# Reading a nanobody interface with SdpR

The target is the bacterial transcriptional repressor SdpR.

Target sequence: MNEVFKALSDPTRRRILQLLGRGELTAGELSTHFDMSKPSMSHHFSVLKEADLVSSRREGQQIYYALNTTVLQDVMSRIWDLFGGPSEKGGGT

Starting nanobody, numbered sequentially along its chain: EVQLVESGGGVVQPGGSLRLSCAASGFPIDYALMYWYRQAAGIERELIAAIFFLGIIQYVDSVKGRFTISRDNSENTMYLQMNSLRAEDTGLYYCATAEALADGRFKKYWGQGTLVTVSS

Backbone model:
Amino acid sequence: MNEVFKALSDPTRRRILQLLGRGELTAGELSTHFDMSKPSMSHHFSVLKEADLVSSRREGQQIYYALNTTVLQDVMSRIWDLFGGPSEKGGGT
Amino acid sequence: EVQLVESGGGVVQPGGSLRLSCAASGFPIDYALMYWYRQAAGIERELIAAIFFLGIIQYVDSVKGRFTISRDNSENTMYLQMNSLRAEDTGLYYCATAEALADGRFKKYWGQGTLVTVSS
């Protein structure tokens, strides 16, 4: 969970997630929305993938990224619970 | 420095409407975790609505269908449109945000509150 929130702390990575909200995009398609180098973009994709916020697949020469909706739903639920739901009780914490 | 300033509270009759504003400074709200809370007399402050990054919105059941949260990124302002107000909606309304820290904890920021009174 902390790795997810650290990944979300960067505005570029949040923008990448916004773009993927409409569907799967290639690394090339995503990169057209930003004025930064290919290594910088690859770093952001890697951080999102390591946080499990996106998944990737290779088809030919293209890498496609998609939101991991299960992880995102869990993140949203945890944020809601953290700030206003009943106390999250882990039974011994 | 992060600041949140609520406005738009007032006295309204049952069935009436109010629109609350939360002006934010020190951070852009378009990627922020933004919340509305309320506190009635003798009750703990309760979360009633949230707007997350990606445009995901959640409400508690008691306000769903009557309240609408929104934001205007150009004004860096969040809104709460409150329709079909009831006496139980009376209370002090707060906006809040949470900043994710590098260690994964959150730091919360609160506005001062704006009072909503629903009475005949």

All structures here are computer models, and every effect on binding is predicted from them rather than measured.

## CDR1, CDR2 and the edge of CDR3

The first design combines Y35R and L54D. The binder's Y35, in CDR1, rests on target I79 and F83, while its L54, in CDR2, meets target L17, Q18 and L72. The pair comes out far behind in the prediction, so the start remains the incumbent, the best design so far. No reliable pose emerges. Charges probably suit these largely nonpolar patches poorly, though neither mutation can be blamed alone.

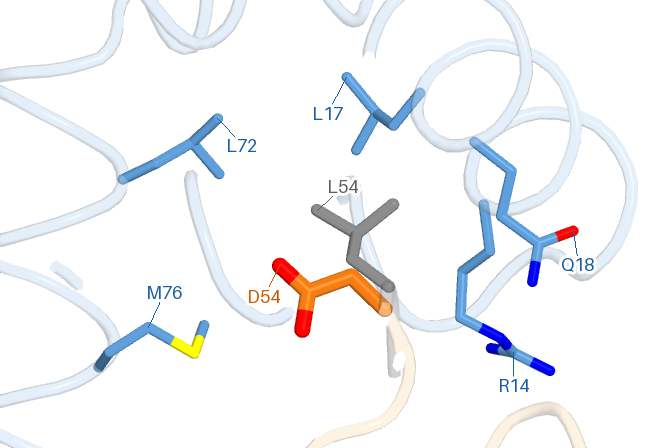
L54D laid onto the earlier pose near target L17, Q18 and L72, with the old side chain gray, the new one orange and target residues blue. Dashes in these pictures mark polar contacts in a single prediction; the text goes by what most predictions agree on, which may be fewer bonds.

D30A removes a CDR1 carboxylate that has no consistent partner on the target. The design is level by the score and is not kept. A30 forms a backbone hydrogen bond with target Q18, as does binder F53, but these additions bring no evident benefit.

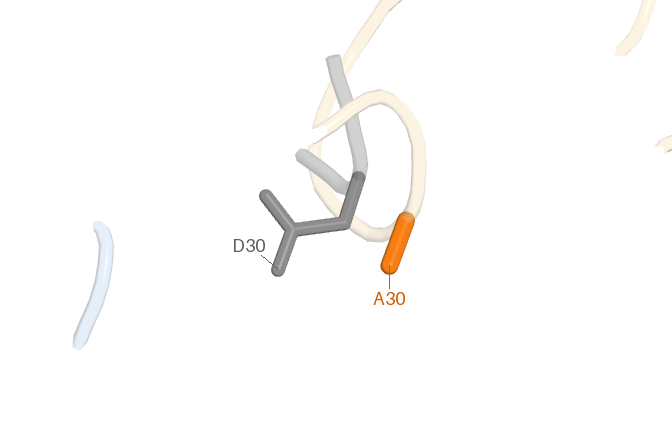
D30A, with no target residue close enough to draw.

In CDR3, A102S adds a hydroxyl to a residue that grazes target K6. The prediction hardly moves, and the incumbent stays. Serine only brushes target K6 and S9, probably too lightly to matter.

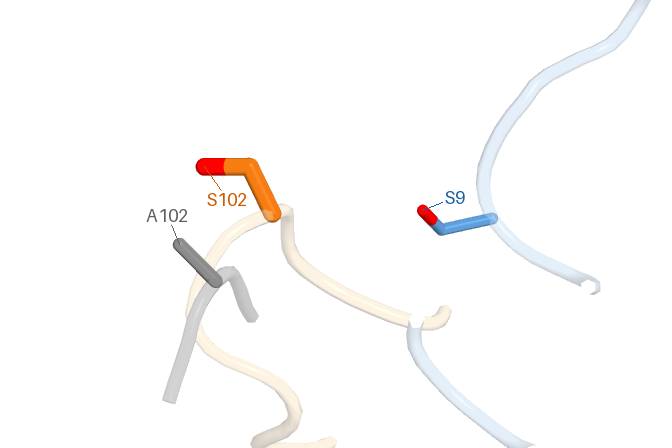
A102S beside target S9.

G104Q gives a side chain to a CDR3 glycine that skims target N2, F5 and K6. It ties with the incumbent and is set aside. Glutamine lies against target N2 and F5 and hydrogen-bonds to the former, a bond that may merely replace one with water.

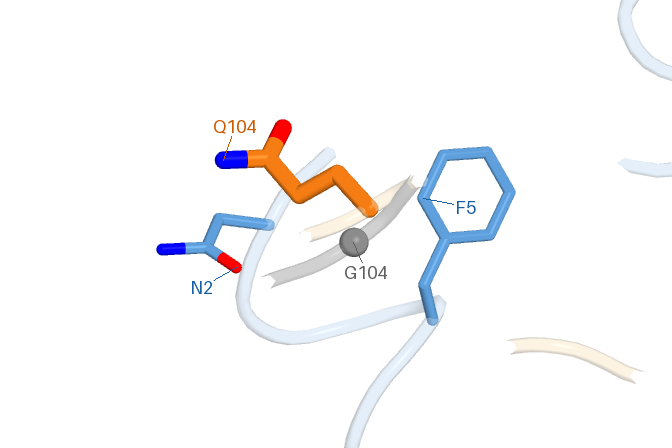
G104Q with target N2 and F5.

The next design pairs G104N, at that same glycine, with L33F, which enlarges a CDR1 leucine lying on target I79. Predicted binding is about the same, and neither is kept. F33 reaches target M76 as well, and N104 hydrogen-bonds to target N2. Extra contacts evidently need not improve a design.

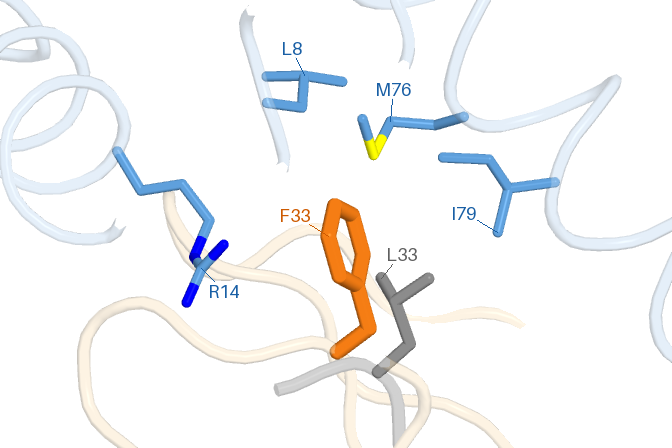
L33F among target L8, R14, M76 and I79.

Y31G strips away a CDR1 ring that leans on target R14 and Q18 and hydrogen-bonds to the latter. The score shows no real difference, leaving the incumbent in place. Glycine makes a backbone hydrogen bond with target R14, and the tie suggests that the ring contributes little overall.

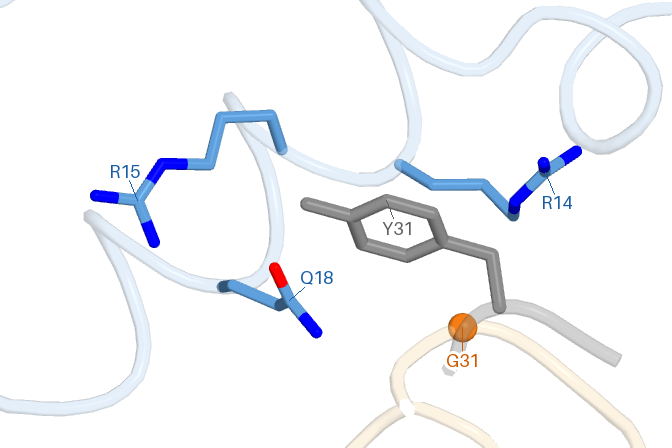
Y31G near target R14, R15 and Q18.

## CDR3 and the target's F5 and F83

A102T revisits the binder alanine that grazes target K6. This design also comes out level and is dropped. Threonine makes the same faint contact, consistent with a position on the rim.

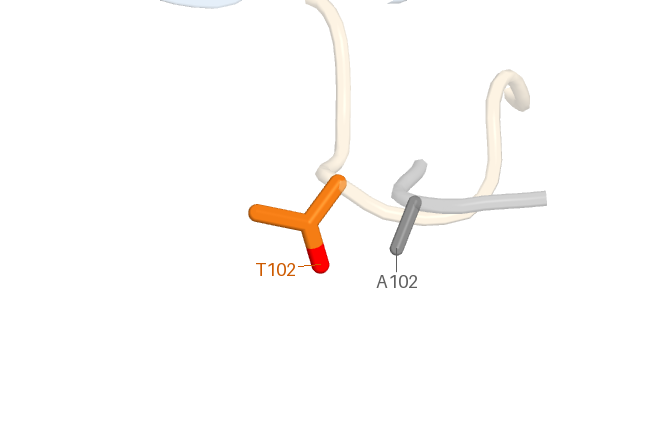
A102T, with no target residue within drawing range.

A98V and F106W enlarge two CDR3 residues. Both touch target F83, and the phenylalanine also meets target F5 and L82. The result is a poorer predicted binder and is discarded. With no dependable pose, crowding around target F83 is only a plausible guess.

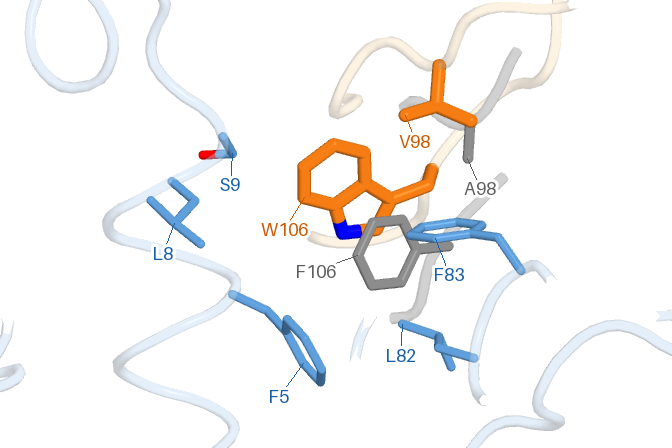
F106W and A98V near target F5, L82 and F83.

A100I enlarges a CDR3 alanine that only just reaches target F5. It comes out far ahead in the prediction and becomes the incumbent. Isoleucine settles against target F5, L8 and S9, neighbours on one helix face. Its branched hydrocarbon probably buries surface that alanine leaves uncovered. Binder Y37 loses its packing against target F83, as in several tied designs, so that contact seems dispensable.

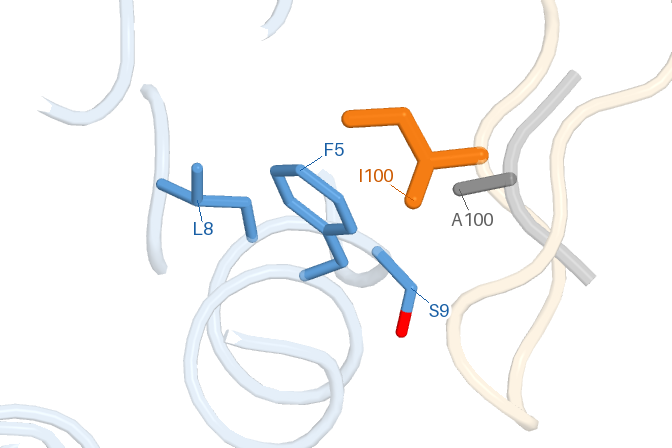
A100I with target F5, L8 and S9.

## CDR1, CDR2 and the target's W80

With I100 in place, Y31E and Q58M arrive together. In the incumbent, Y31 lies against target R15 and Q18, hydrogen-bonds to R15 and has a backbone bond with R14. The binder's Q58, in CDR2, touches target W80. This design is superior by the score, and both mutations carry forward. E31 retains only the backbone bond, while M58 spans target M76, S77 and W80. Glutamate may complement the nearby arginines, and methionine may suit the largely nonpolar helix face, but their effects are not separated.

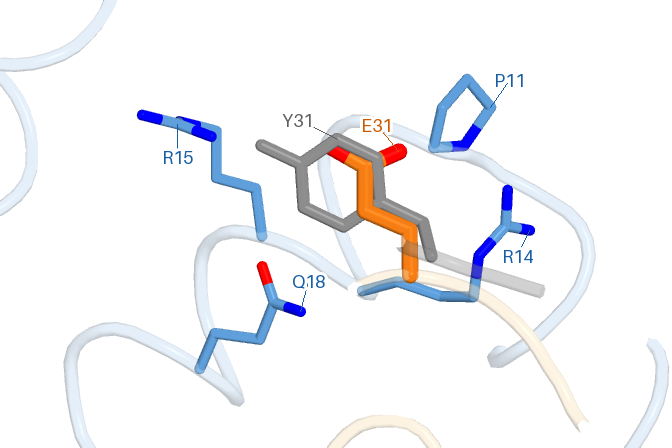
Y31E near target P11, R14, R15 and Q18.

Y59D puts a charge in place of a CDR2 ring that brushes target W80. The prediction is essentially unchanged, and tyrosine stays. Aspartate makes equally slight contact, so this position probably lies outside the interface core.

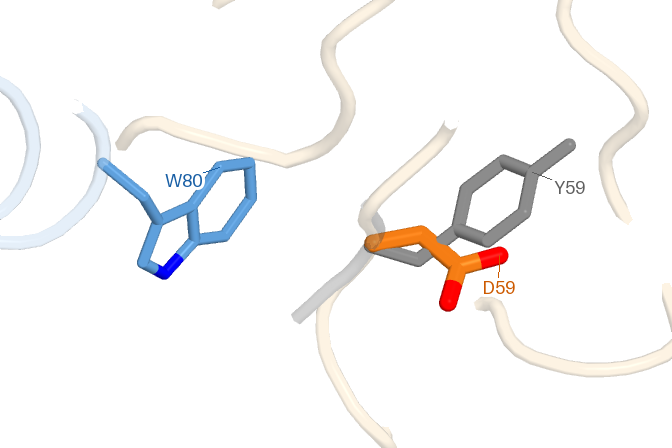
Y59D beside target W80.

F52M swaps a CDR2 ring resting on target M76 for a flexible chain. It draws level with the incumbent and is not adopted. Methionine touches target M76, I79 and W80, and its wider reach may just compensate for the lost ring.

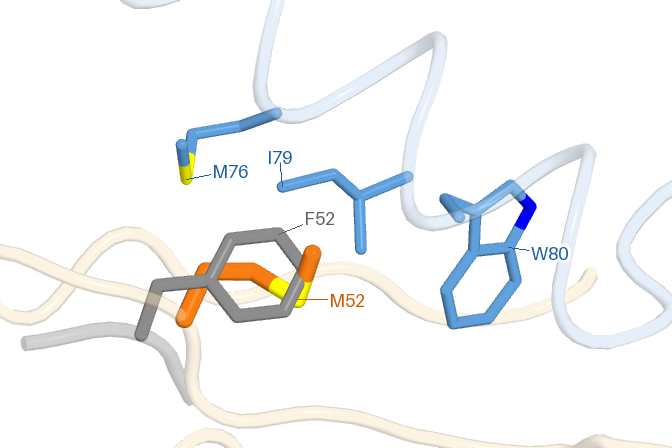
F52M with target M76, I79 and W80.

## The target's N-terminal helix and nearby F83

I100P and D103I alter CDR3, where the isoleucine covers target F5, L8 and S9 and the aspartate has a backbone hydrogen bond with target N2. The design is far inferior by the score and is rejected. It cannot be placed confidently on the target. Proline could sacrifice packing and distort the loop, although the second mutation may also contribute.

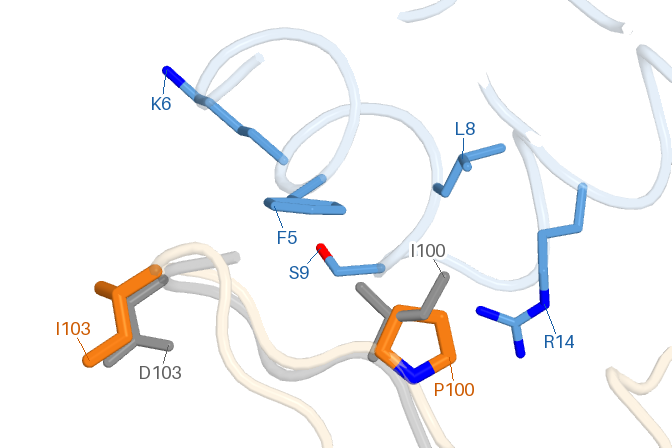
I100P and D103I near target F5, K6, L8 and S9.

Y35F removes a hydroxyl from the binder ring on target F83, while F106L shrinks the one on target F5, I79 and F83. Predicted binding holds steady, and the incumbent stands. F35 picks up target I79 as L106 lets it go, so the two may compensate while keeping the patch nonpolar.

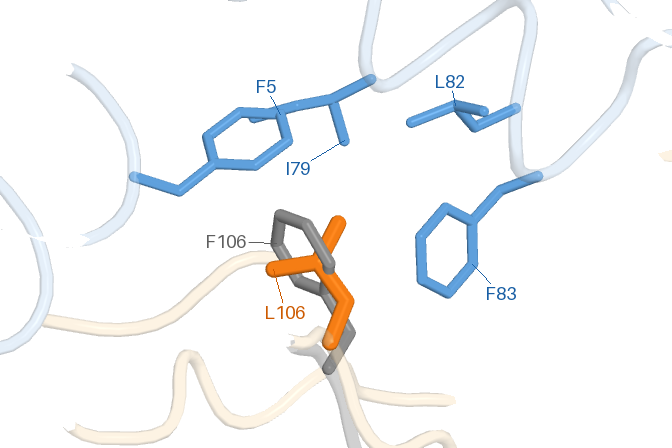
F106L among target F5, I79, L82 and F83.

## Along the target helix from M76 to F83

F52V places a small, branched side chain where the binder's ring meets target M76. This is a far poorer predicted binder and is not kept. Valine still touches that methionine, but binder E31 loses its backbone bond with target R14, and binder M58 leaves target M76 and S77. Despite new contacts elsewhere with target I79 and F83, the nanobody may be seated less favorably.

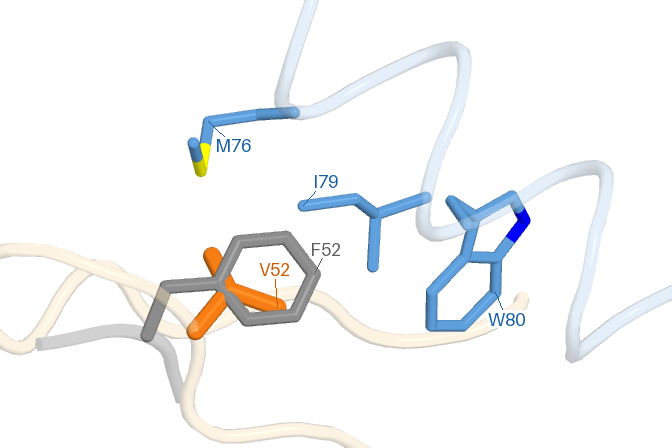
F52V with target M76, I79 and W80.

F52T and F106Y change the binder rings that lie, respectively, on target M76 and on target F5, I79 and F83. The pair falls far behind in the prediction and is discarded. T52 keeps its target partner, while Y106 trades target F5 and I79 for L82 and E88, hydrogen-bonding to the glutamate. The hydroxyl may draw the ring from its nonpolar seat, but this design alone cannot assign blame.

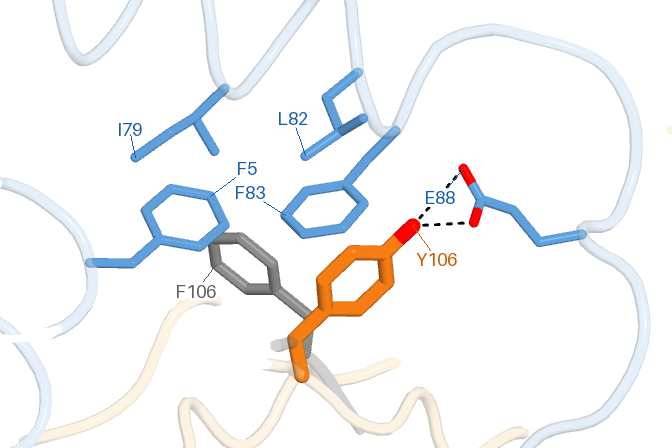
F106Y near target F5, I79, L82, F83 and E88.

M58Q restores glutamine where the binder's methionine spans target M76, S77 and W80, and K108L replaces a CDR3 lysine lying on target F83. The design is level by the score, so the incumbent remains. Q58 touches only target W80, and L108 still meets target F83. Unless leucine offsets a loss, methionine is probably not essential at position 58.

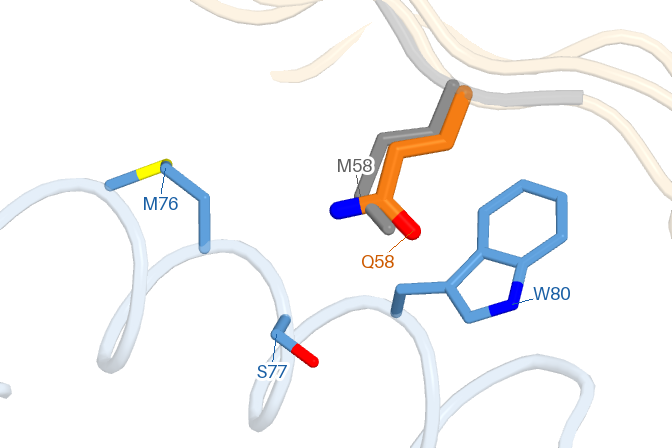
M58Q with target M76, S77 and W80.

F52K puts a charge at the binder's contact with target M76, and A98W puts a bulky ring at its contact with target F83. Together they give a far poorer predicted binder, and neither is retained. There is no trustworthy pose to inspect, but a buried charge, a clash or both could be responsible.

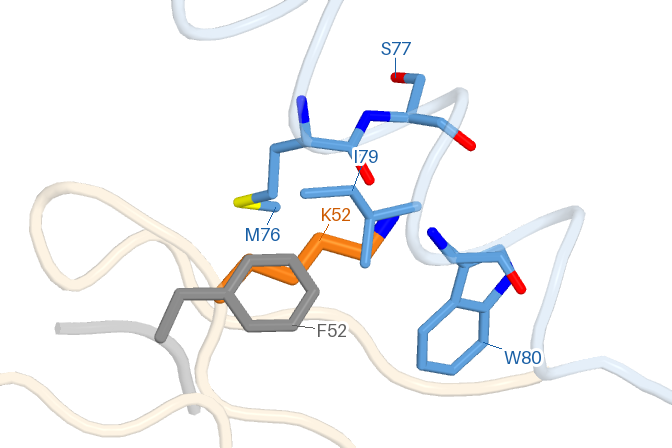
F52K laid onto the earlier pose near target M76, S77, I79 and W80.

F52T now comes alone, again replacing the ring on target M76. It comes out ahead in the prediction and becomes the incumbent. Threonine keeps that contact, binder L33 gains target M76, and binder I56 gains target Q73. Meanwhile, binder F53 and M58 lose target L8 and S77, respectively. Smaller size cannot be the whole reason, since valine has nearly the same shape and fares far worse. The hydroxyl may matter, but the contacts do not explain the difference. The result does point to F106Y as the harmful addition in the earlier pairing.

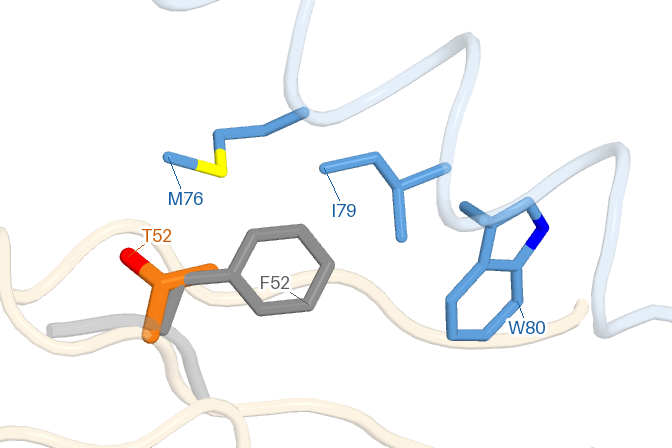
F52T with target M76, I79 and W80.

## The whole interface

The best design carries Y31E, F52T, Q58M and A100I. It is a far better predicted binder than the start, with a confidently modelled interface.

Its sequence: EVQLVESGGGVVQPGGSLRLSCAASGFPIDEALMYWYRQAAGIERELIAAITFLGIIMYVDSVKGRFTISRDNSENTMYLQMNSLRAEDTGLYYCATAEILADGRFKKYWGQGTLVTVSS

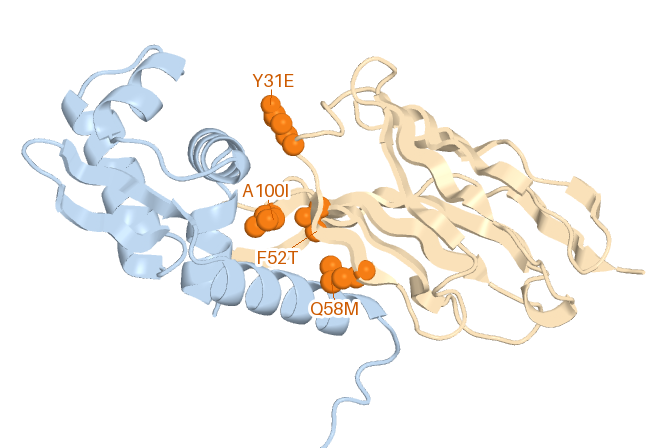
The final complex, with the target pale blue, the binder pale orange and side chains that differ from the start as orange spheres.

The predictions favor a binder that covers SdpR's nonpolar helix faces with well-fitted side chains. The clearest preference is for a substantial aliphatic residue, here isoleucine, at binder position 100 against target F5, L8 and S9. Around target F83, they favor an aromatic residue at binder position 35, a nonpolar one at 106 and probably a small one at 98. Binder L33, L47, A50, F53, I56 and M58 cover target M76, I79 and W80, while binder L54 meets target L17 and L72. At binder position 52, threonine is preferred, with phenylalanine and methionine tolerated. Binder E31 and M58 are favored as a pair.

The predictions argue against valine at binder position 52 and, at least alongside T52, tyrosine at 106. Evidence from paired mutations also cautions against charges at 35, 52 and 54, added bulk at 98 and 106, and proline at 100. The mutations tried at the binder's rim positions 30, 59, 102 and 104 offer little predicted gain, even when they add a hydrogen bond.